Some context on the target first. It is the pEK499-p136 HEPN domain-containing protein, a bacterial protein, and the sequence used here may be a single domain of it.

Target sequence: MPDRTKLLVHLRRLSGLFENAFRNGPDGTLEGKFASEHPVFIHYGCAFYLAGCLAFLEGEDEAYSWNNPGTNSPDFDTFVDSYPAKPKDSYGSRGINKANMNVLAEVRNAVVHNDGDLAKNRNKQSMAMVVAANLPGVILSGSEITLEAPFLEFVRVAMLAVRNYHGEF

The binder is a 67-residue minibinder made of three helices.

Starting design: MTKEEEEDLEEFKKMTPEEQLKELAKIIGDIVKELAGEDESSEKLRKLAEKYDEEVAKEIKKLRKKK

Co-folded model of the target and the binder:
Amino acid sequence: MPDRTKLLVHLRRLSGLFENAFRNGPDGTLEGKFASEHPVFIHYGCAFYLAGCLAFLEGEDEAYSWNNPGTNSPDFDTFVDSYPAKPKDSYGSRGINKANMNVLAEVRNAVVHNDGDLAKNRNKQSMAMVVAANLPGVILSGSEITLEAPFLEFVRVAMLAVRNYHGEF
Amino acid sequence: MTKEEEEDLEEFKKMTPEEQLKELAKIIGDIVKELAGEDESSEKLRKLAEKYDEEVAKEIKKLRKKK
């Protein structure tokens, strides 16, 4: 089994540098204007970061199940599914909750597999779920998603919340 | 943030836009490499990283032609 620590370090570096590229400077940089002028580039960066983060969590779910046989937690299926529905902490006030974590998987399915088109997801409730969640930086034109920089920050905060709640990774 | 992470970010800020794009693409390659030999998830990431690399290449060409 690969060492997941290196993957997490790379994901953290990516989000820190990518966020800096979009937010530092008078116009958000790579030299101030890059992010605002190049939405397709931003979209794929956000899509990749989301896909990488969810792939990491899927690998952690497998490791957790292997290391905790016979646990008395019948509701724990994944780090995402076990996350609280109505957290009272600062992560909850930022929109991190069980429902919105599940919406991230639907966004990933659309942007990775279906060219951003939620209508093509296997889950026929995908569009309704994404609309209801109204996640920051998720822009809909019909059933098609465009991702903007605030979405990357939301995903980064979600990763921190999951780590804090489970005390792992 | 660790001291190393702070230094890494400060060095990134000093890069030209072309250098910054190349650094981001390199990190994406490192992530794909760590997932090499994984299942369907790593193949999905490879395809997405290819689309990202195409966009990086387009932007580098724009930057070089601007001057």

All structures and binding outcomes below came from computation; nothing was measured, so whether any of these designs binds is unknown.

In the starting model, the binder lay across a mostly helical face of the target. Its helix 1 put acids beside target arginines (E5 to R12, D8 to R13) and set L9 and F12 against target L17 and its neighbors. Helix 2 supplied the greasy center: L21 on F34 and F41, L24 on L17, I28 on L14 and F48, and I31 on H10, L11 and L14. At its end, E38 formed a salt bridge with R4. Helix 3 covered the other side, with L45 and L48 on F48, Y52 on F41 and Y44, and E59 hydrogen-bonded to H38.

## Candidate 1: E55Q/K67Q

E55, on binder helix 3, packed against target V40 and Y44. K67, at the binder's C-terminal end, had no steady target contact.

This pair was predicted to diminish binding, so the working design stayed as it was. Q55 kept V40 but lost Y44, and Q67 still touched nothing steadily. Elsewhere, binder E5 lost its salt bridge with target R12, and that lost charge pairing may be part of the reason.

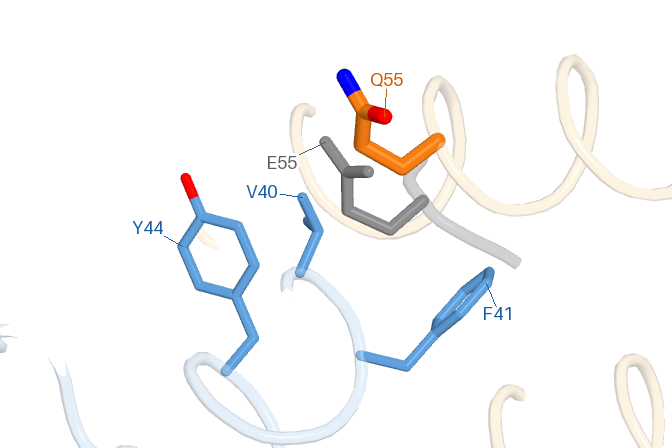
Close-up of E55Q (old side chain gray, new one orange) with target residues V40, F41 and Y44 in blue. These views use one predicted model apiece and draw its polar contacts as dashes; only those that persist from model to model count as bonds in the text.

## Candidate 2: E23W/E34M

Both substitutions were on binder helix 2. E23 made a salt bridge with target R13, while E34 packed on K6 and L7.

The calculation disfavored the combination, and neither change was kept. W23 made only slight contact with R13 and L17. M34 held K6 and L7 and added H10. The likely cost was charge: tryptophan cannot pair with an arginine as glutamate does, and E5 also lost its salt bridge with R12. The two substitutions were not separated.

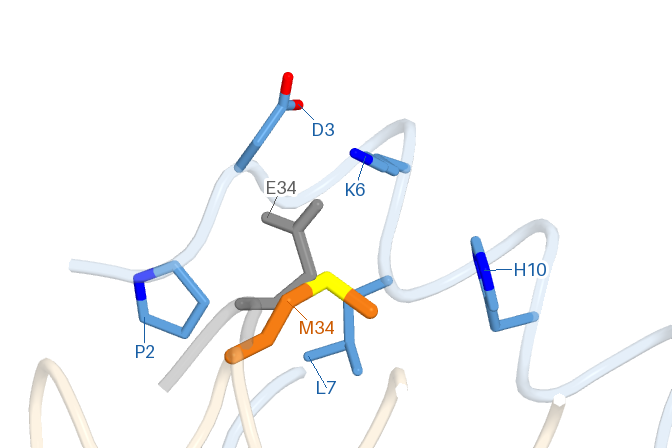
Close-up of E34M, with the old binder laid onto the new pose, and target residues P2, D3, K6, L7 and H10.

## Candidate 3: K44R/L48I

K44, early in binder helix 3, packed on target H113. L48, one turn further along, sat on Y44, F48 and V112.

Computed binding went down, leaving the working design unchanged. R44 still packed on H113, but I48 no longer reached Y44. Binder I28 gained G45, and E5 again lost its salt bridge with R12. Isoleucine is as greasy as leucine but shaped differently, so a poorer fit at 48 is plausible, though the pairing leaves that unproven.

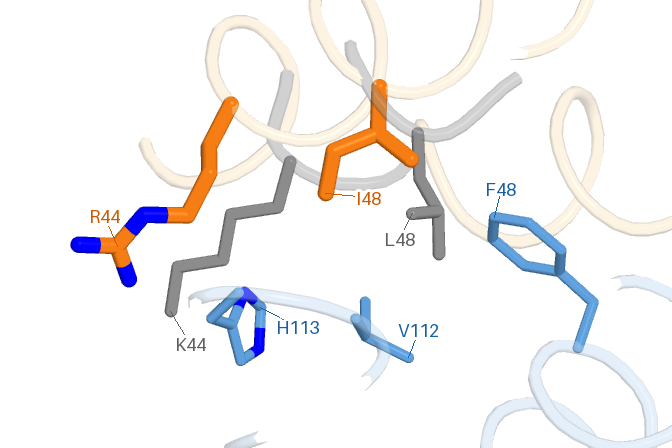
Close-up of L48I and K44R, with the old binder laid onto the new pose, and target residues F48, V112 and H113.

## Candidate 4: L48R

Here L48 changed alone, from a leucine resting on target Y44, F48 and V112 to a long, positively charged arginine.

It underperformed the working design in silico and was dropped. R48 gained a salt bridge with target D115 and kept V112, but gave up Y44 and F48. The new charge pair apparently did not repay the loss of greasy contact with those two rings.

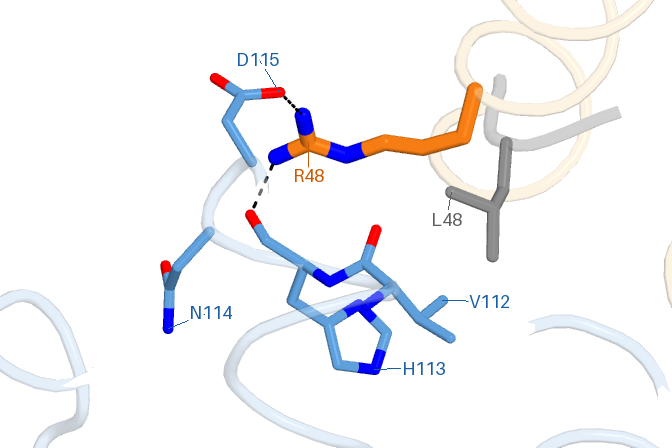
Close-up of L48R, with the old binder laid onto the new pose, and target residues V112, H113, N114 and D115.

## Candidate 5: E38L/Y52F

E38, at the end of binder helix 2, held target R4 through a salt bridge. Y52, in helix 3, packed on F41 and Y44.

This candidate outperformed its parent in silico, so both substitutions were carried forward. L38 gave up the salt bridge but packed on P2 and R4. F52 kept F41 and Y44 and added F48. Losing the tyrosine's hydroxyl may suit this aromatic surroundings, but the gain belongs to the pair and cannot be divided.

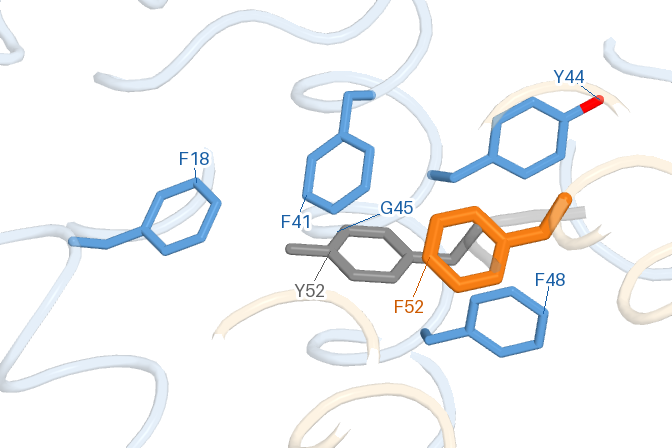
Close-up of Y52F with target residues F18, F41, Y44, G45 and F48.

## Candidate 6: I31Y/L48W

I31, in the middle of binder helix 2, packed on target H10, L11 and L14. L48 still covered Y44, F48 and V112. Both became large aromatics.

The calculation strongly disfavored this version, and the working design stood. The model gave no trustworthy placement for either new side chain, so contacts cannot explain the drop. Crowding from two larger rings is a reasonable guess, no more.

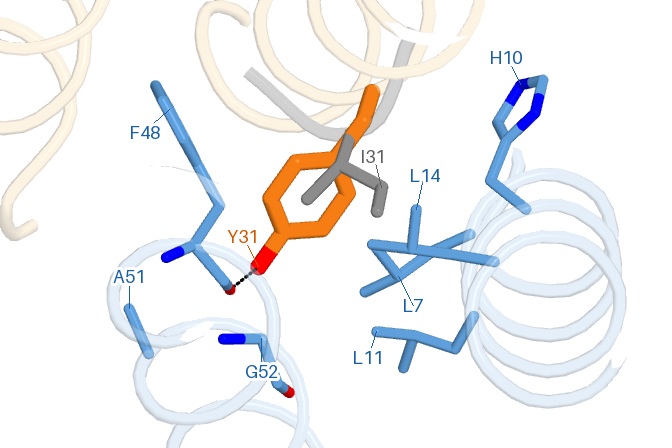
Close-up of I31Y with target residues L7, H10, L11, L14, F48, A51 and G52.

## Candidate 7: L21F

L21, near the start of binder helix 2, packed on target F34 and F41. The substitution put a phenylalanine against those two aromatics.

It was predicted to diminish binding and was not adopted. F21 kept both phenylalanines and added H38, while D8 gained packing on R13 and L38 lost P2. The contacts at position 21 actually grew, so they do not explain the result; the larger ring may simply fit less well than leucine.

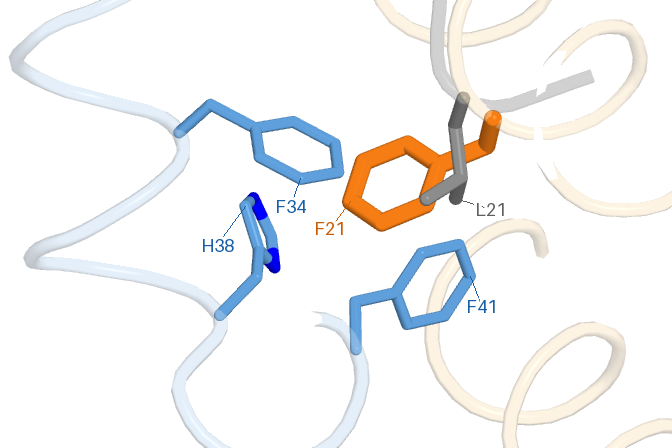
Close-up of L21F with target residues F34, H38 and F41.

## Candidate 8: L24M

In the working design, L24 on binder helix 2 packed on target L17, F18, F34 and F41. Methionine is also greasy, but more flexible.

Computed binding was essentially unchanged, and the working design was retained. M24 touched the same four residues. Binder L63 picked up H38, while E23 lost its packing on R13. One greasy, unbranched-for-branched exchange seems to have been tolerated here.

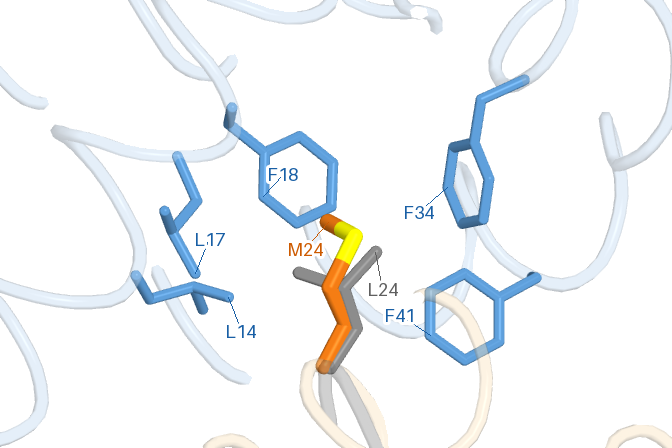
Close-up of L24M with target residues L14, L17, F18, F34 and F41.

## Candidate 9: L35R/F52Y

L35, late in binder helix 2, packed on target A51 and G52. F52 packed on F41, Y44 and F48; this substitution returned it to the starting tyrosine.

The pair fell far below the working design in silico and was rejected. The whole pose shifted. R35 packed on L7 instead, and Y52 touched F18, F41 and G45, losing Y44 and F48. Placing a charge where leucine had met small, nonpolar residues is a likely problem, but the share due to F52Y is unknown.

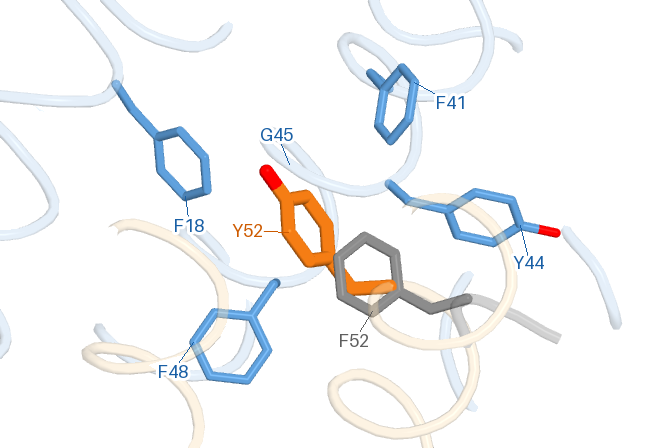
Close-up of F52Y with target residues F18, F41, Y44, G45 and F48.

## Candidate 10: I31A/E34R

I31 was again packed on target H10, L11 and L14. E34, one turn later on the same helix, packed on K6 and L7.

Computed binding went down sharply, so neither substitution survived. With no dependable pose for A31 or R34, the contacts offer no explanation. Alanine has less greasy surface to offer, and arginine would bring a positive charge toward K6; either could have hurt.

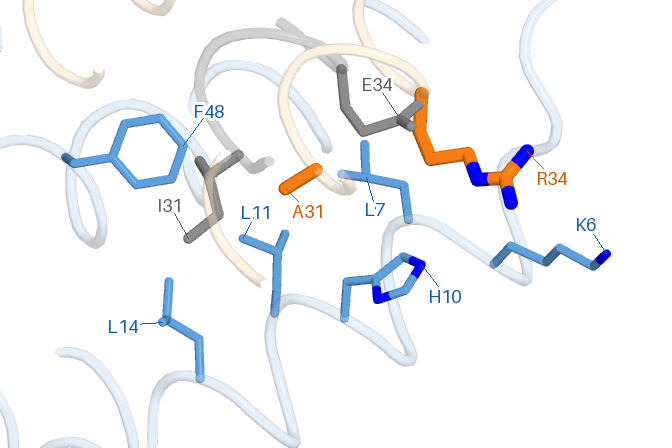
Close-up of E34R and I31A with target residues K6, L7, H10, L11, L14 and F48.

## Candidate 11: I31Y

This was the tyrosine at position 31 on its own, replacing the isoleucine that packed on target H10, L11 and L14.

The calculation disfavored it by a wide margin, and I31 remained. Yet Y31 kept all three contacts, added L7, F48 and G52, and its side chain hydrogen-bonded to the backbone of F48 and G52. The contact picture therefore does not account for the drop. A bulkier, more polar side chain may carry a cost here that contacts do not show.

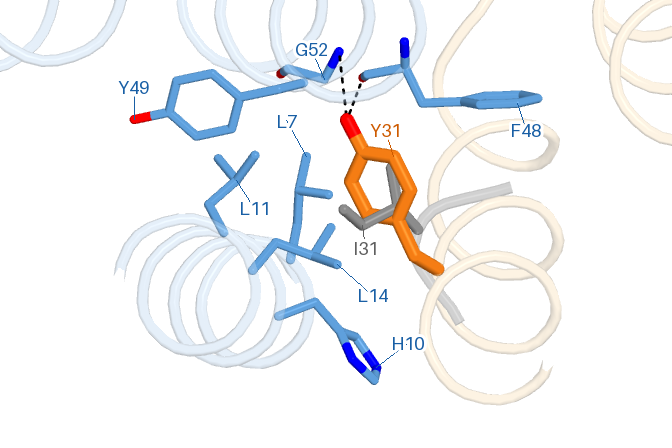
Close-up of I31Y with target residues L7, H10, L11, L14, F48, Y49 and G52.

## Candidate 12: L21Q/E55L

L21 packed on target F34 and F41, and E55 on V40. One position became polar, the other greasy.

It was predicted to diminish binding severely, and the working design held. Q21 kept F41, lost F34 and hydrogen-bonded to H38, while binder E59 lost its own hydrogen bond to H38. L55 packed on V40 and Y44. Polar glutamine is probably a poor match for the phenylalanines at 21, though E55L could have contributed.

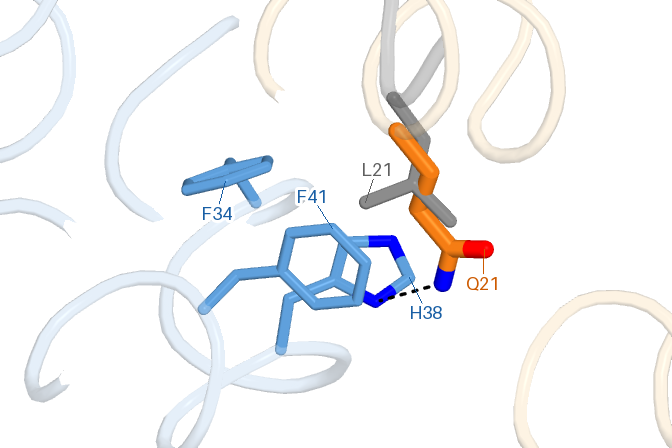
Close-up of L21Q with target residues F34, H38 and F41.

## Candidate 13: I31N/L35M

I31 still sat on target H10, L11 and L14, and L35 on A51 and G52, both on binder helix 2.

This one underperformed by a large margin in silico and was discarded. N31 kept only H10, whereas M35 held both of its contacts. E5 lost its salt bridge with R12, and L45 lost F48. Trading a greasy side chain for a polar one at 31 is the likelier fault, but the two were not tried apart.

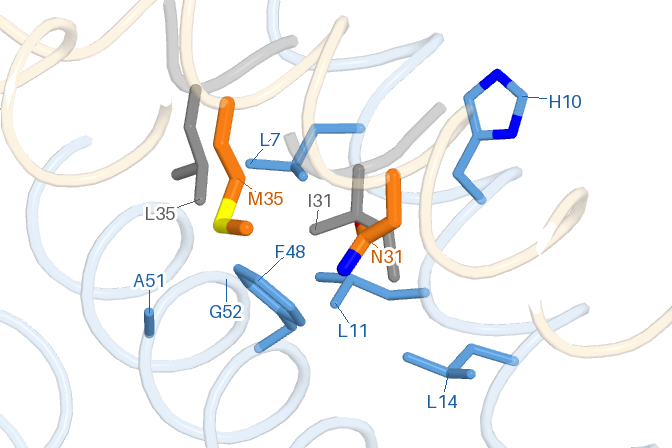
Close-up of I31N and L35M with target residues L7, H10, L11, L14, F48, A51 and G52.

## Candidate 14: L24Q/E55Q

L24 packed on target L17, F18, F34 and F41. E55 packed on V40; its change to glutamine had appeared before, alongside K67Q.

The calculation favored this combination, and both substitutions entered the working design. Q24 kept L17 and F41, and its side chain hydrogen-bonded to the backbone of F41. Q55 stayed on V40. In helix 1, D8 added a salt bridge with R12 as E5 lost its own. The new hydrogen bond may have offset the lost greasy contact, but the pair shares the credit.

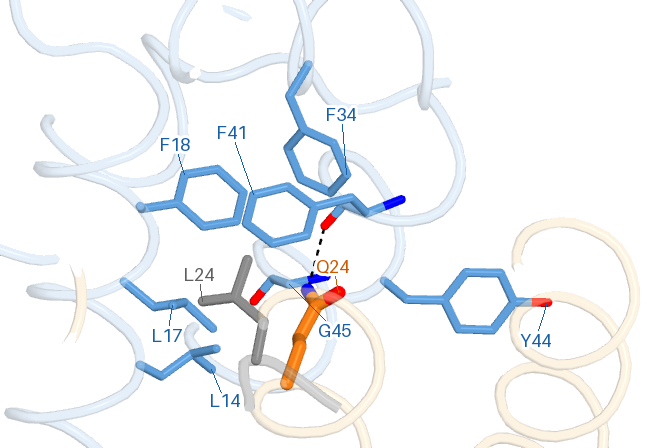
Close-up of L24Q with target residues L14, L17, F18, F34, F41, Y44 and G45.

## Candidate 15: E40Q

E40, in the loop between binder helices 2 and 3, had no steady target contact. The substitution removed its charge while keeping a similar size.

Computed binding went up, and Q40 was carried forward. It hydrogen-bonded to target R4, and its side chain also hydrogen-bonded to the backbone of A55 and packed on that residue. L38 regained packing on R4. A neutral side chain able to hydrogen-bond to both partners probably suits this spot, and here a single substitution accounts for the gain.

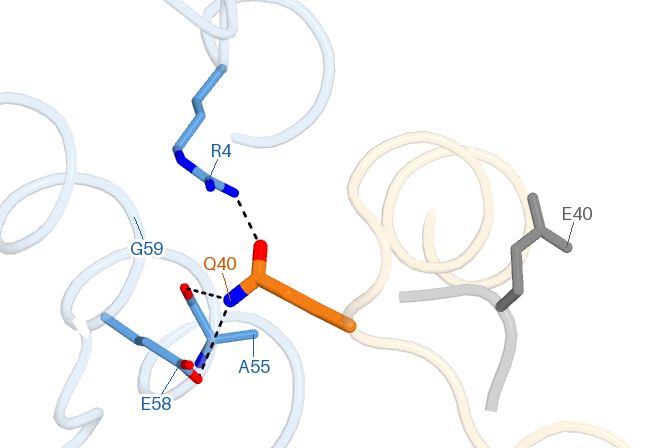
Close-up of E40Q, with the old binder laid onto the new pose, and target residues R4, A55, E58 and G59.

## Candidate 16: D8E/L45V

D8, on binder helix 1, formed salt bridges with target R12 and R13. L45, on helix 3, packed on F48 and V112.

The pair was predicted to weaken binding greatly, and the working design was left alone. E8 kept R13 only, though E5 regained its salt bridge with R12. V45 had just a light touch on F48 and V112, and Q40 lost its hydrogen bond to the A55 backbone. Valine's smaller greasy surface may have mattered, but D8E cannot be excluded.

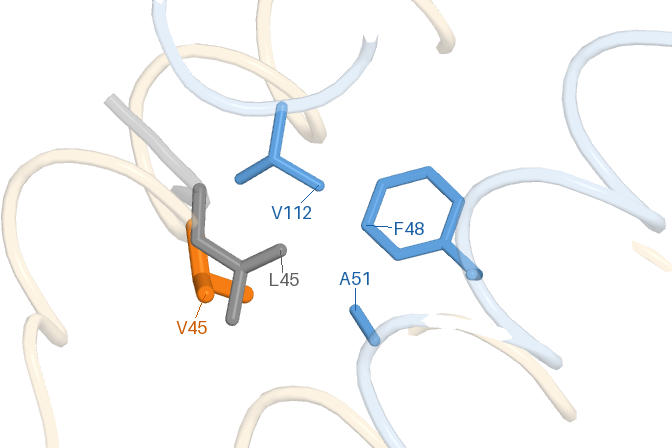
Close-up of L45V with target residues F48, A51 and V112.

## The design that came out on top

The overall best was candidate 15, which carries L24Q, E38L, E40Q, Y52F and E55Q. It was predicted to bind far better than the starting design.

Final design: MTKEEEEDLEEFKKMTPEEQLKEQAKIIGDIVKELAGLDQSSEKLRKLAEKFDEQVAKEIKKLRKKK

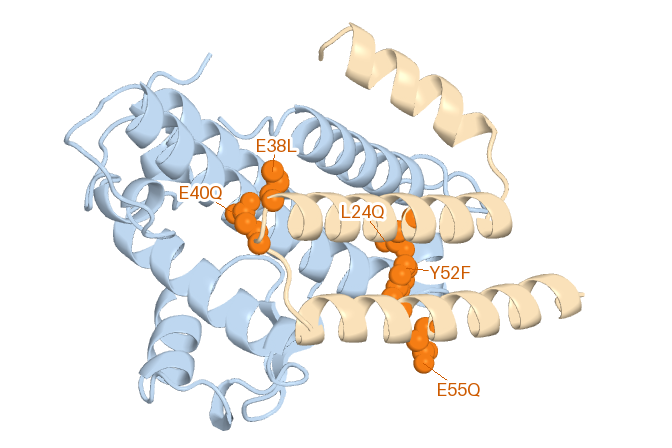
The whole final complex, target pale blue and binder pale orange, with side chains that differ from the start as orange spheres.

## What this target wants from a binder

The predictions favor a greasy core flanked by acids. Leucine at binder 48 is the best-supported piece: isoleucine, arginine and tryptophan all scored lower against Y44, F48 and V112, although only arginine was tried alone. Isoleucine at 31 looks similar, since tyrosine alone was much worse, and alanine and asparagine fared badly in pairs. Leucine at 21 was preferred to phenylalanine, and probably to glutamine, beside F41. At 35 and 45, keeping leucine is the cautious choice, as the alternatives were tried only in losing pairs.

Position 24 is more forgiving. Methionine matched leucine, and glutamine, which can hydrogen-bond to the F41 backbone, was part of a gain. Phenylalanine at 52 and leucine at 38 improved the prediction together, so their separate worth is open. Glutamine at 55 appeared in one losing pair and one winning pair, so it settles little by itself.

Toward target R12 and R13, the predictions favor acids at binder 8, 11 and 23, though no substitution there was tested alone. Near R4 and A55, a neutral, hydrogen-bonding glutamine at 40 has the clearest support. What to avoid, on this evidence, is a charge at 48, a larger aromatic at 21 or 31, and any assumption that more contacts mean better predicted binding: Y31 and F21 both gained contacts and still lost ground.